The target is a bacterial protein containing an alanyl-transfer RNA synthetase family domain. Its binding site is a stretch of strand flanked by loops and a helix.

Target sequence: MEEKKTPEAPVLNAHNKEEHRPSHTCEHIVNQTMIRLFGCGRSVSAHIERKKSKLDYRLDRRPTDEEVKRLEEAVNEVIARHLPVTTEYITQEEARGRFDLARLPEDASETVRVVHVGDYDECLCIGAHVENTAEIGTFRILSHDWDEERKVWRMRFKLV

The starting minibinder, 64 residues long: SKEDNRELDRIVKRIKEEKGLSLSPLSRREQYSLFMAYKRMGKLDKLYEAFKPHVRQYEEANRR

Predicted structure:
């Protein structure tokens, strides 16, 4: 019998194989859109790949079909704004109060890297990204499922 | 500022020439923001050691 574990928490997007920069930047947009639409946290697990990516969210209930449609529409609306994607380093002290630093390793640098998707999202992340959301293409949800026991919603997407 | 950018240019050149570390994996904005963060902390003497891990993180994330 396999040990049951909570979904893997992202470690500031470190080392999740950034084979597809457009999908990685799209993940940041999905995260912020989920926060705004559902009041949840960012994904607790992410697997970003060119042909199919998946994101796990801890939610209080399964999203309705209408809510899933609204998510897809909202993400594509943000992509269509052609927002600049930029990065910068700030000190850990400056990041305190703006970001949850609990996931940083004890030997983390005195600075952290922030990725901005225009004024829509900001997130600590060390992965590679596009320079503008115009490079992302069209976000399409392929499938999703709900784990009632764990209260986890898994969504799979691709870019077209 | 122009003076800060010139200082950064000198630092980047010196690091490459003396330590063999190219900062080109980092964008100019990343280089500048890291430089300014260490300047604000009063720790410019530690800037080389600060650049090193961030360059390595970028290279590891893009390694094939």
């Amino acid at each position: 019998m396999e040990e049951k574990k909570t979904p893997e928490a992202p470690v500031l997007n470190a080392h999740n194989k950034e084979e597809h920069r457009p999908s990685h930047t799209c993940e940041h947009i999905v995260n912020q859109t989920m926060i705004r639409l559902f009041g949840c946290g960012r994904s607790v697990s992410a697997h970003i790949e060119r042909k199919k990516s998946k994101l796990d969210y801890r939610l209080d209930r399964r999203p309705t079909d209408e809510e899933v449609k609204r998510l897809e529409e909202a993400v594509n609306e943000v992509i269509a704004r052609h927002l600049p994607v930029t990065t910068e380093y700030i000190t850990q002290e400056e990041a305190r109060g703006r970001f949850d630093l609990a996931r940083l390793p004890e030997d983390a640098s005195e600075t952290v890297r922030v990725v901005h998707v225009g004024d829509y999202d900001e997130c600590l992340c060390i992965g590679a990204h596009v320079e503008n959301t115009a490079e992302i293409g069209t976000f399409r949800i392929l499938s999703h499922d709900w784990d009632e026991e764990r209260k986890v919603w898994r969504m799979r997407f691709k870019l077209v | 500022s122009k003076e800060d950018n010139r200082e950064l240019d000198r630092i980047v050149k010196r690091i490459k020439e003396e330590k063999g570390l190219s900062l080109s994996p980092l964008s100019r904005r990343e280089q500048y923001s890291l430089f300014m963060a260490y300047k604000r902390m009063g720790k410019l003497d530690k800037l080389y050691e600060a650049f090193k891990p961030h360059v390595r993180q970028y290279e590891e994330a893009n390694r094939r």

All structures and binding outcomes here are computed rather than measured. At the outset, the binder's helix 2 lies across target Thr87, Tyr89 and Thr111, and helix 3 also reaches target Tyr89. Residues belong to the binder unless assigned to the target. Each mutant is built from, and compared with, the best design so far, called the parent.

The first mutant combines R29S and Q57E. Arg29 in helix 2 rests against target Thr86, while Gln57 in helix 3 grazes target Ile126. With these mutations, predicted binding improves, and the mutant becomes the parent. The binder shifts: Ser29 brushes target Thr87, Glu57 has no lasting partner, and His54 leaves target Tyr89. These contacts do not explain the gain.

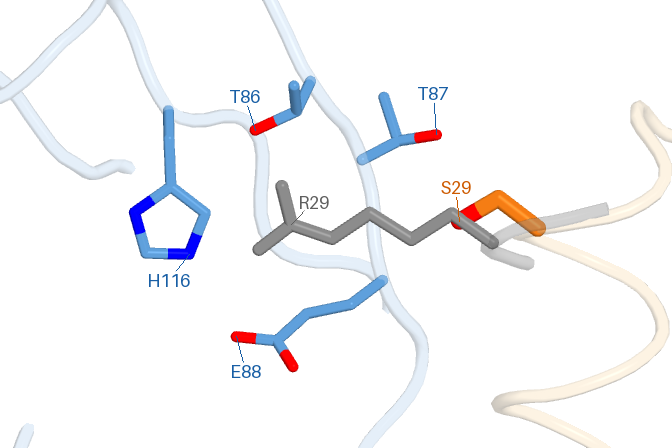
R29S near target Thr86 and Thr87, with the old side chain gray, the new one orange and target residues blue. In every panel, a dashed line is a polar contact in that particular model; the text follows the consensus of the predictions, so the two can differ.

Next, S22D and Y58W alter a loop and helix 3, at positions without stable target contacts. Modeling suggests that the binder loses affinity, so the parent stays. The binder moves, His54 regains target Tyr89, and Asn62 hydrogen-bonds to target Arg21. Added contacts evidently need not make a better design.

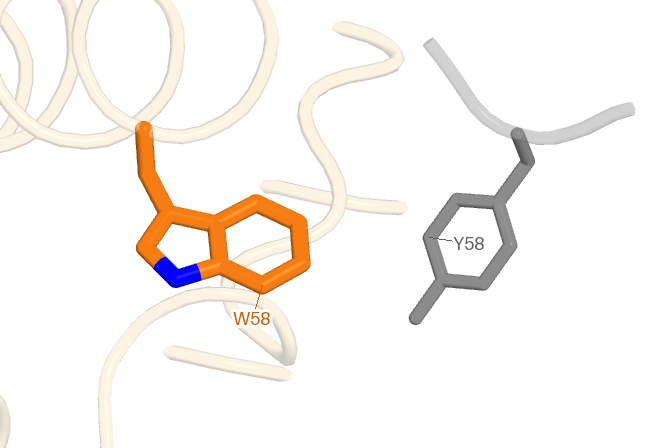
Y58W, with the old binder laid onto the new pose.

A37T, R40L and K46H follow. In helix 2, Ala37 touches target Ile90 and Arg40 forms a salt bridge with target Glu94; Lys46 has no regular partner. Predicted affinity falls sharply, and the mutant is dropped. It cannot be placed reliably on the target, possibly because leucine cannot pair with a carboxylate.

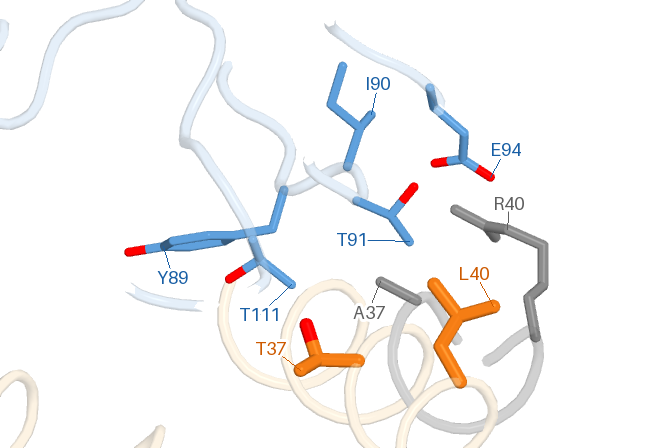
A37T and R40L, overlaid on the parent's pose near target Ile90 and Glu94.

A37V revisits the alanine beside target Ile90, joined by P53Y and E59Y at unengaged helix 3 positions. These mutations greatly raise predicted affinity and are carried forward. In a shifted pose, Val37 meets target Tyr89, Tyr53 lies against target Ala108 and Ser109, and Tyr59 stays free. Tyr38 and His54 gain hydrogen bonds to target Thr111. Better packing and the removal of a helix-straining proline may both contribute.

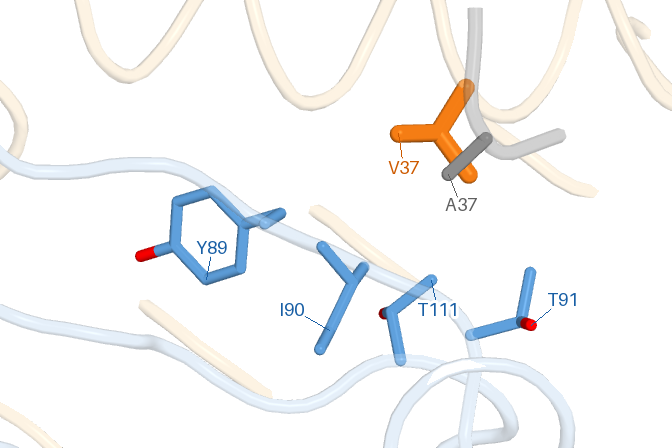
A37V beside target Tyr89, Ile90 and Thr111.

R40F, A50E and Y59M replace the arginine paired with target Glu94, an alanine skimming target Ser109, and the free tyrosine. Predicted binding weakens greatly, and the parent is kept. No dependable complex emerges. The lost salt bridge is again a suspect, though this mutant does not isolate it.

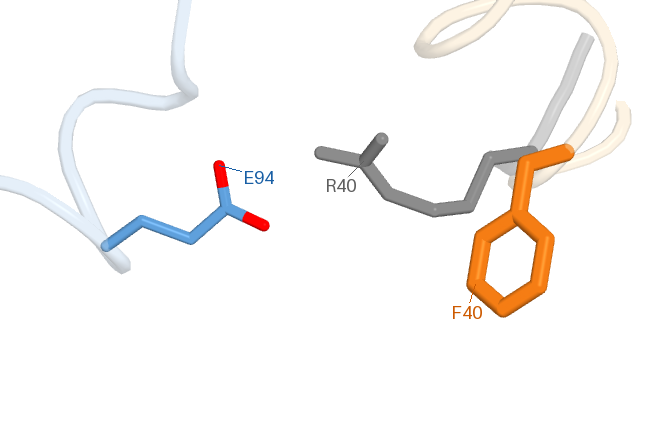
R40F, overlaid on the parent's pose near target Glu94.

Now consider Y38L and H54F. Tyr38 hydrogen-bonds to target Ser109 and Thr111, while His54 bonds to target Thr111 and leans on target Tyr89. The modeled binder loses much affinity and is set aside. Its placement is uncertain, but neither new side chain can hydrogen-bond, suggesting that hydrophobic bulk alone does not satisfy this hydroxyl-bearing patch.

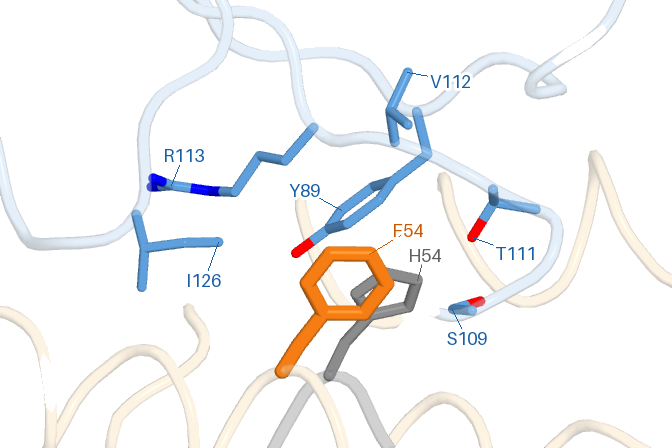
H54F among target Tyr89, Ser109 and Thr111.

E30I, Y53A and A61L span the interface. Glu30 pairs with target Arg113, Tyr53 covers target Ala108 and Ser109, and Ala61 touches target Ile126. For this mutant, expected affinity falls far below the parent's. No convincing pose is found, plausibly because a charge pair and an aromatic contact disappear together.

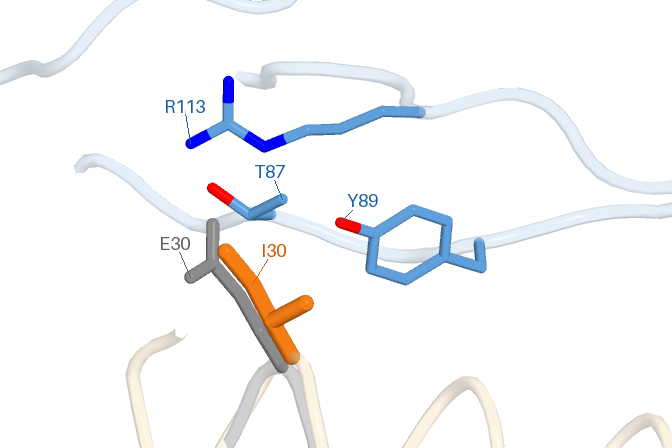
E30I, overlaid on the parent's pose near target Thr87, Tyr89 and Arg113.

K43H changes the loop lysine paired with target Glu110, and A50Y the alanine close to target Ser109. Against the parent, they lower predicted affinity steeply. The binding geometry is unresolved. Mostly neutral histidine is probably a poor substitute for lysine, and tyrosine may crowd the target loop.

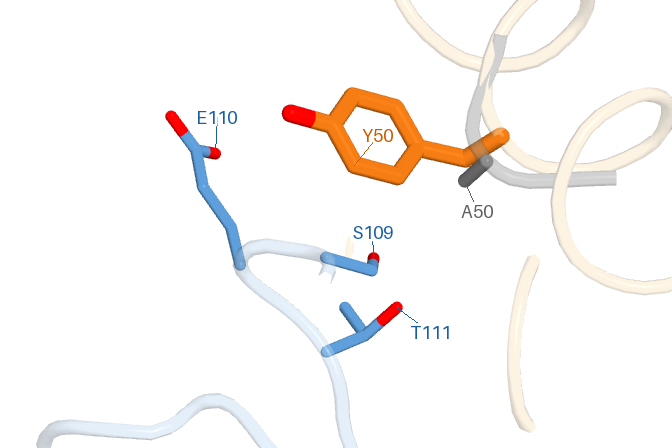
A50Y beside target Ser109, Glu110 and Thr111.

S22D returns, now with R56A. Ser22 has no settled contact, whereas Arg56 in helix 3 forms a salt bridge with target Asp107. With this pair, predicted binding improves, giving a new parent. Neither new residue engages the target, but Val37 now meets target Thr111. The cause of the gain is unclear, yet this salt bridge appears dispensable.

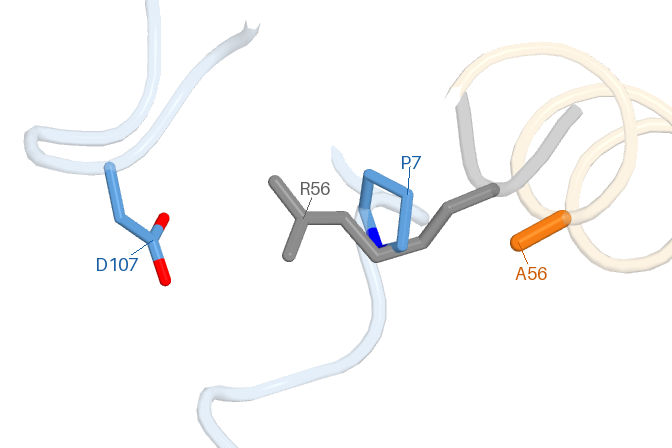
R56A near target Pro7 and Asp107.

K43P and A61H replace the partners of target Glu110 and Ile126, respectively. Modeling suggests a loss of affinity, and neither is kept. His61 retains the packing and adds a hydrogen bond to target Glu19, but Pro43 is disengaged and Tyr38 loses its bonds to target Ser109 and Thr111. The losses around that loop seem to outweigh the additions.

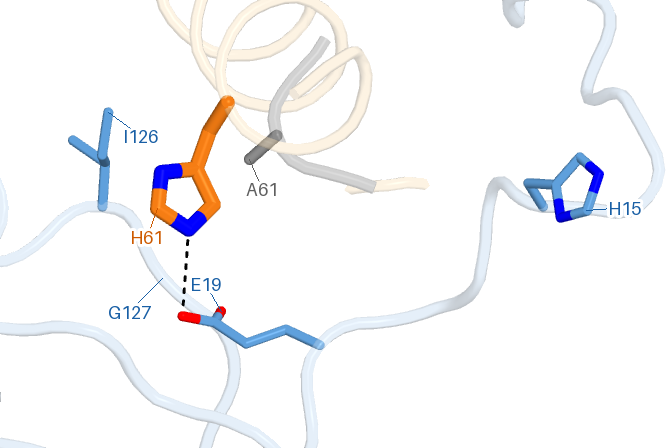
A61H near target Glu19, Ile126 and Gly127.

R40L comes with H54N. Arg40 pairs with target Glu94, and His54 sits against target Tyr89 while bonding to target Ser109 and Thr111. Predicted affinity falls far below the parent's, with no trustworthy pose. Asparagine can hydrogen-bond but may lack the ring's reach, although losing Arg40 could also account for the result.

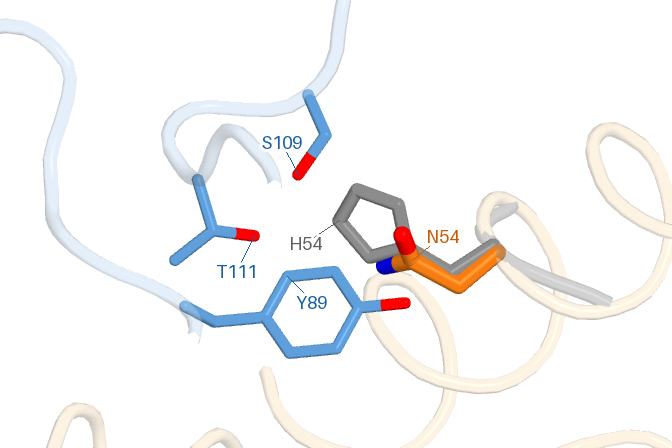
H54N, overlaid on the parent's pose near target Tyr89, Ser109 and Thr111.

Y38R, E57R and A61K add positive charge. In the parent, Tyr38 bonds to target Ser109 and Thr111, and both Glu57 and Ala61 touch target Ile126. The mutations greatly lower computed affinity and are discarded. The binder repositions, pairing Arg38 with target Glu110 and Lys61 with target Glu19, while Arg57 stays on target Ile126. New salt bridges apparently cannot replace the original fit.

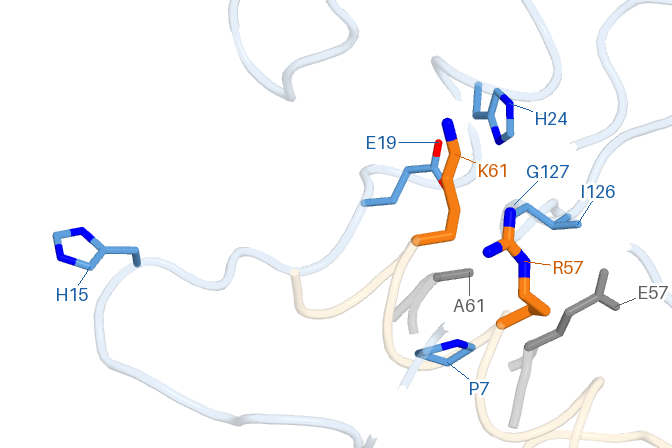
A61K and E57R near target Glu19, Ile126 and Gly127.

Y53F, E60Y and A61H all lie in helix 3. Tyr53 contacts target Ala108 and Ser109, Glu60 is free, and Ala61 meets target Ile126. Predicted binding weakens, so the parent stands. Phe53 keeps the ring's contacts, Tyr60 grazes target Pro7, and His61 bonds to target Glu19. Both His61 mutants lose the bond from Tyr38 to target Ser109, hinting that bulk here disturbs distant contacts.

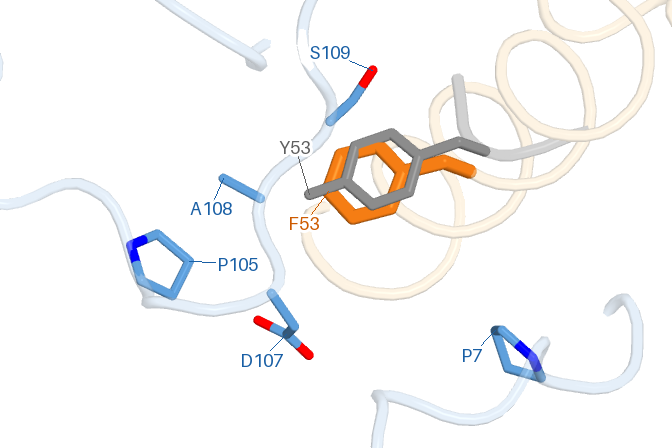
Y53F beside target Ala108 and Ser109.

Y38T and A50E both face target Ser109 and Thr111, which Tyr38 hydrogen-bonds and Ala50 only brushes. The modeled binder loses affinity and is not retained. As the pose shifts, Glu50 takes over the hydrogen bonds and Thr38 falls out of contact. Tyrosine's ring may therefore matter alongside its hydroxyl.

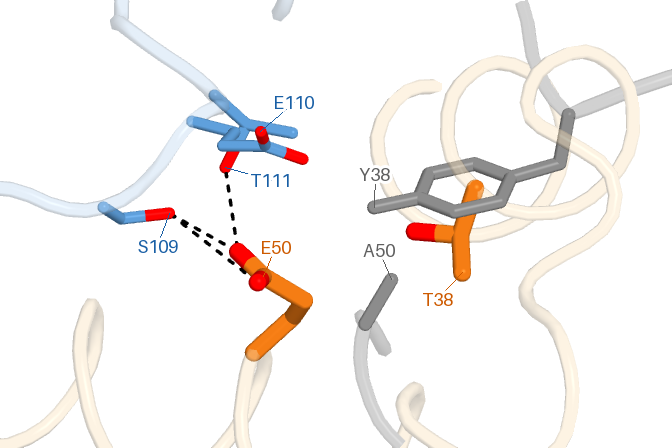
Y38T and A50E near target Ser109, Glu110 and Thr111.

H54W, A56F and A61T enlarge the histidine at target Tyr89, Ser109 and Thr111, a free alanine, and the alanine on target Ile126. Predicted affinity falls steeply relative to the parent. Trp54 reaches target Val112 and Arg113, Phe56 finds no partner, and Thr61 keeps its neighbor. The binder shifts, and Tyr38 trades its usual hydrogen bonds for target Glu110, perhaps because tryptophan is too large for the original arrangement.

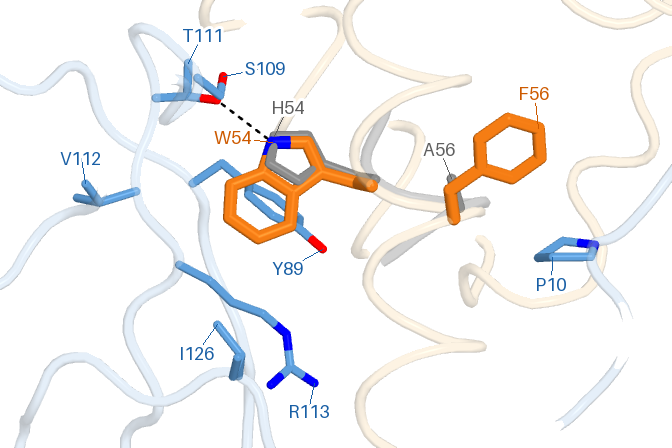
H54W and A56F, with target Tyr89, Thr111, Val112 and Arg113.

Next come E30V and Y53S. Glu30 contacts target Thr87, Tyr89 and Arg113, and Tyr53 covers target Ala108 and Ser109. With the parent as baseline, the pair lowers expected affinity severely, leaving no credible pose. As with the earlier mutant at these positions, losing the charge, the ring or both is the likely cause.

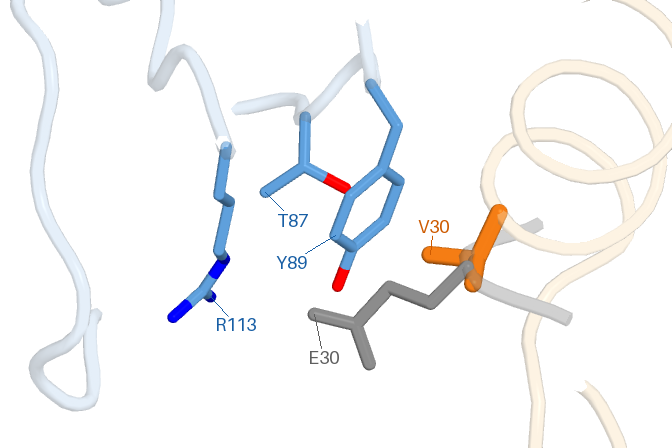
E30V, overlaid on the parent's pose near target Thr87, Tyr89 and Arg113.

E57Q and E60A neutralize the glutamate on target Ile126 and a nearby unengaged one. With them, predicted binding weakens, and the parent remains. Gln57 preserves the packing, while Val37 slips off target Thr111. Negative charge may help here, but the contacts offer no clear explanation.

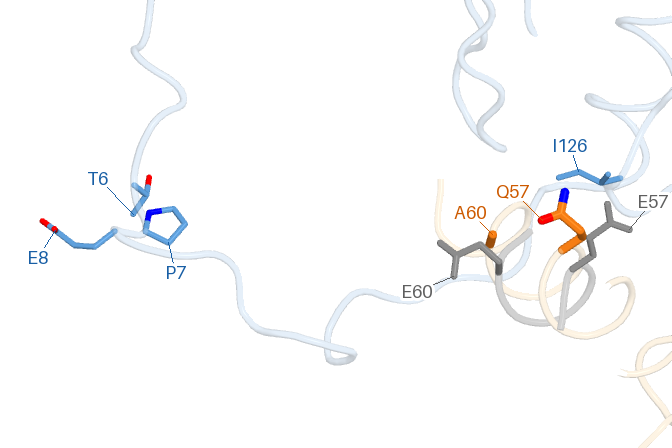
E57Q and E60A near target Pro7 and Ile126.

Y53E and E60D replace the ring on target Ala108 and Ser109 and shorten the free glutamate. Modeling suggests a large loss of affinity, so both are dropped. Glu53 hydrogen-bonds to target Ser109, but Tyr38 loses that partner and the packing on target Ala108 disappears. A carboxylate probably covers this loop poorly and may be repelled by target Asp107.

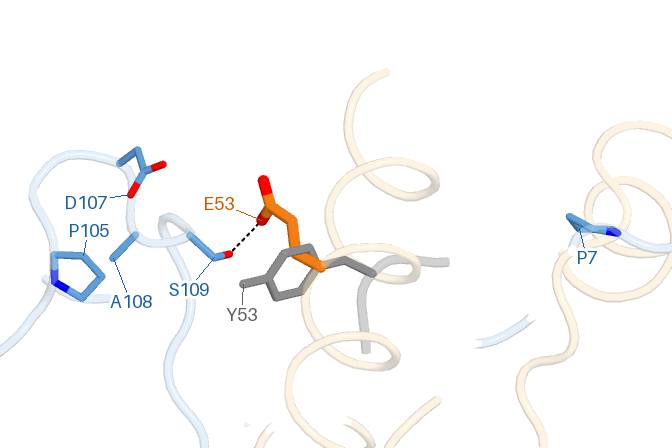
Y53E near target Asp107, Ala108 and Ser109.

L34V, V37F and E57D change side-chain sizes. Leu34 rests on target Tyr89 and Thr111, Val37 on target Thr111, and Glu57 on target Ile126. Predicted affinity falls sharply, and the parent is kept. The complex cannot be modeled with confidence; Val34 might leave a gap while Phe37 crowds the surface beside it.

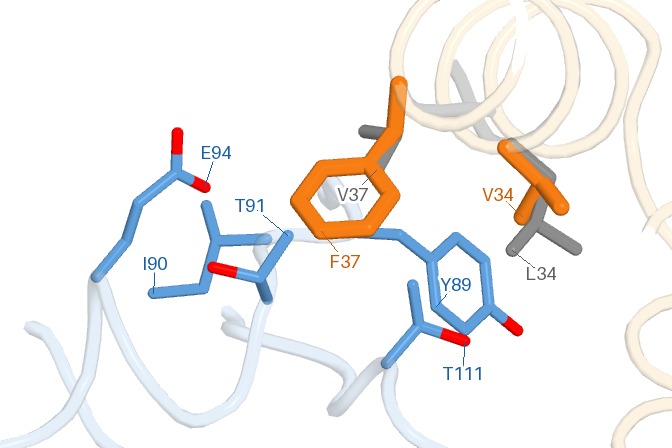
V37F and L34V, overlaid on the parent's pose near target Tyr89 and Thr111.

The best design carries S22D, R29S, A37V, P53Y, R56A, Q57E and E59Y. Its interface is modeled confidently, and it is predicted to bind far better than the starting design.

Final sequence: SKEDNRELDRIVKRIKEEKGLDLSPLSRSEQYSLFMVYKRMGKLDKLYEAFKYHVAEYYEANRR

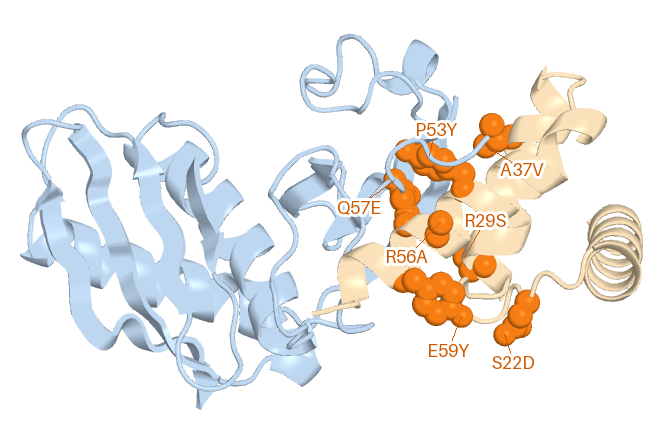
The final complex, with the target pale blue, the binder pale orange and side chains that differ from the start as orange spheres.

Because mutations always came in groups, preferences at single positions are inferences. The predictions favor moderately sized hydrophobic residues in helix 2, with Leu34 and Val37 covering the patch formed by target Tyr89 and Thr111. Beside them, they favor rings that can hydrogen-bond, Tyr38 and His54, directed at target Ser109 and Thr111. Around this center, they favor complementary charges: Glu30 for target Arg113, Arg40 for target Glu94 and Lys43 for target Glu110. Helix 3 fares best with aromatic Tyr53 over target Ala108 and Ser109, a small Ala50, and Glu57 and Ala61 against target Ile126. The predictions argue against removing those charge pairs, stripping the rings of their shape or polar groups, and adding bulk or new salt bridges at the expense of the central hydrogen bonds.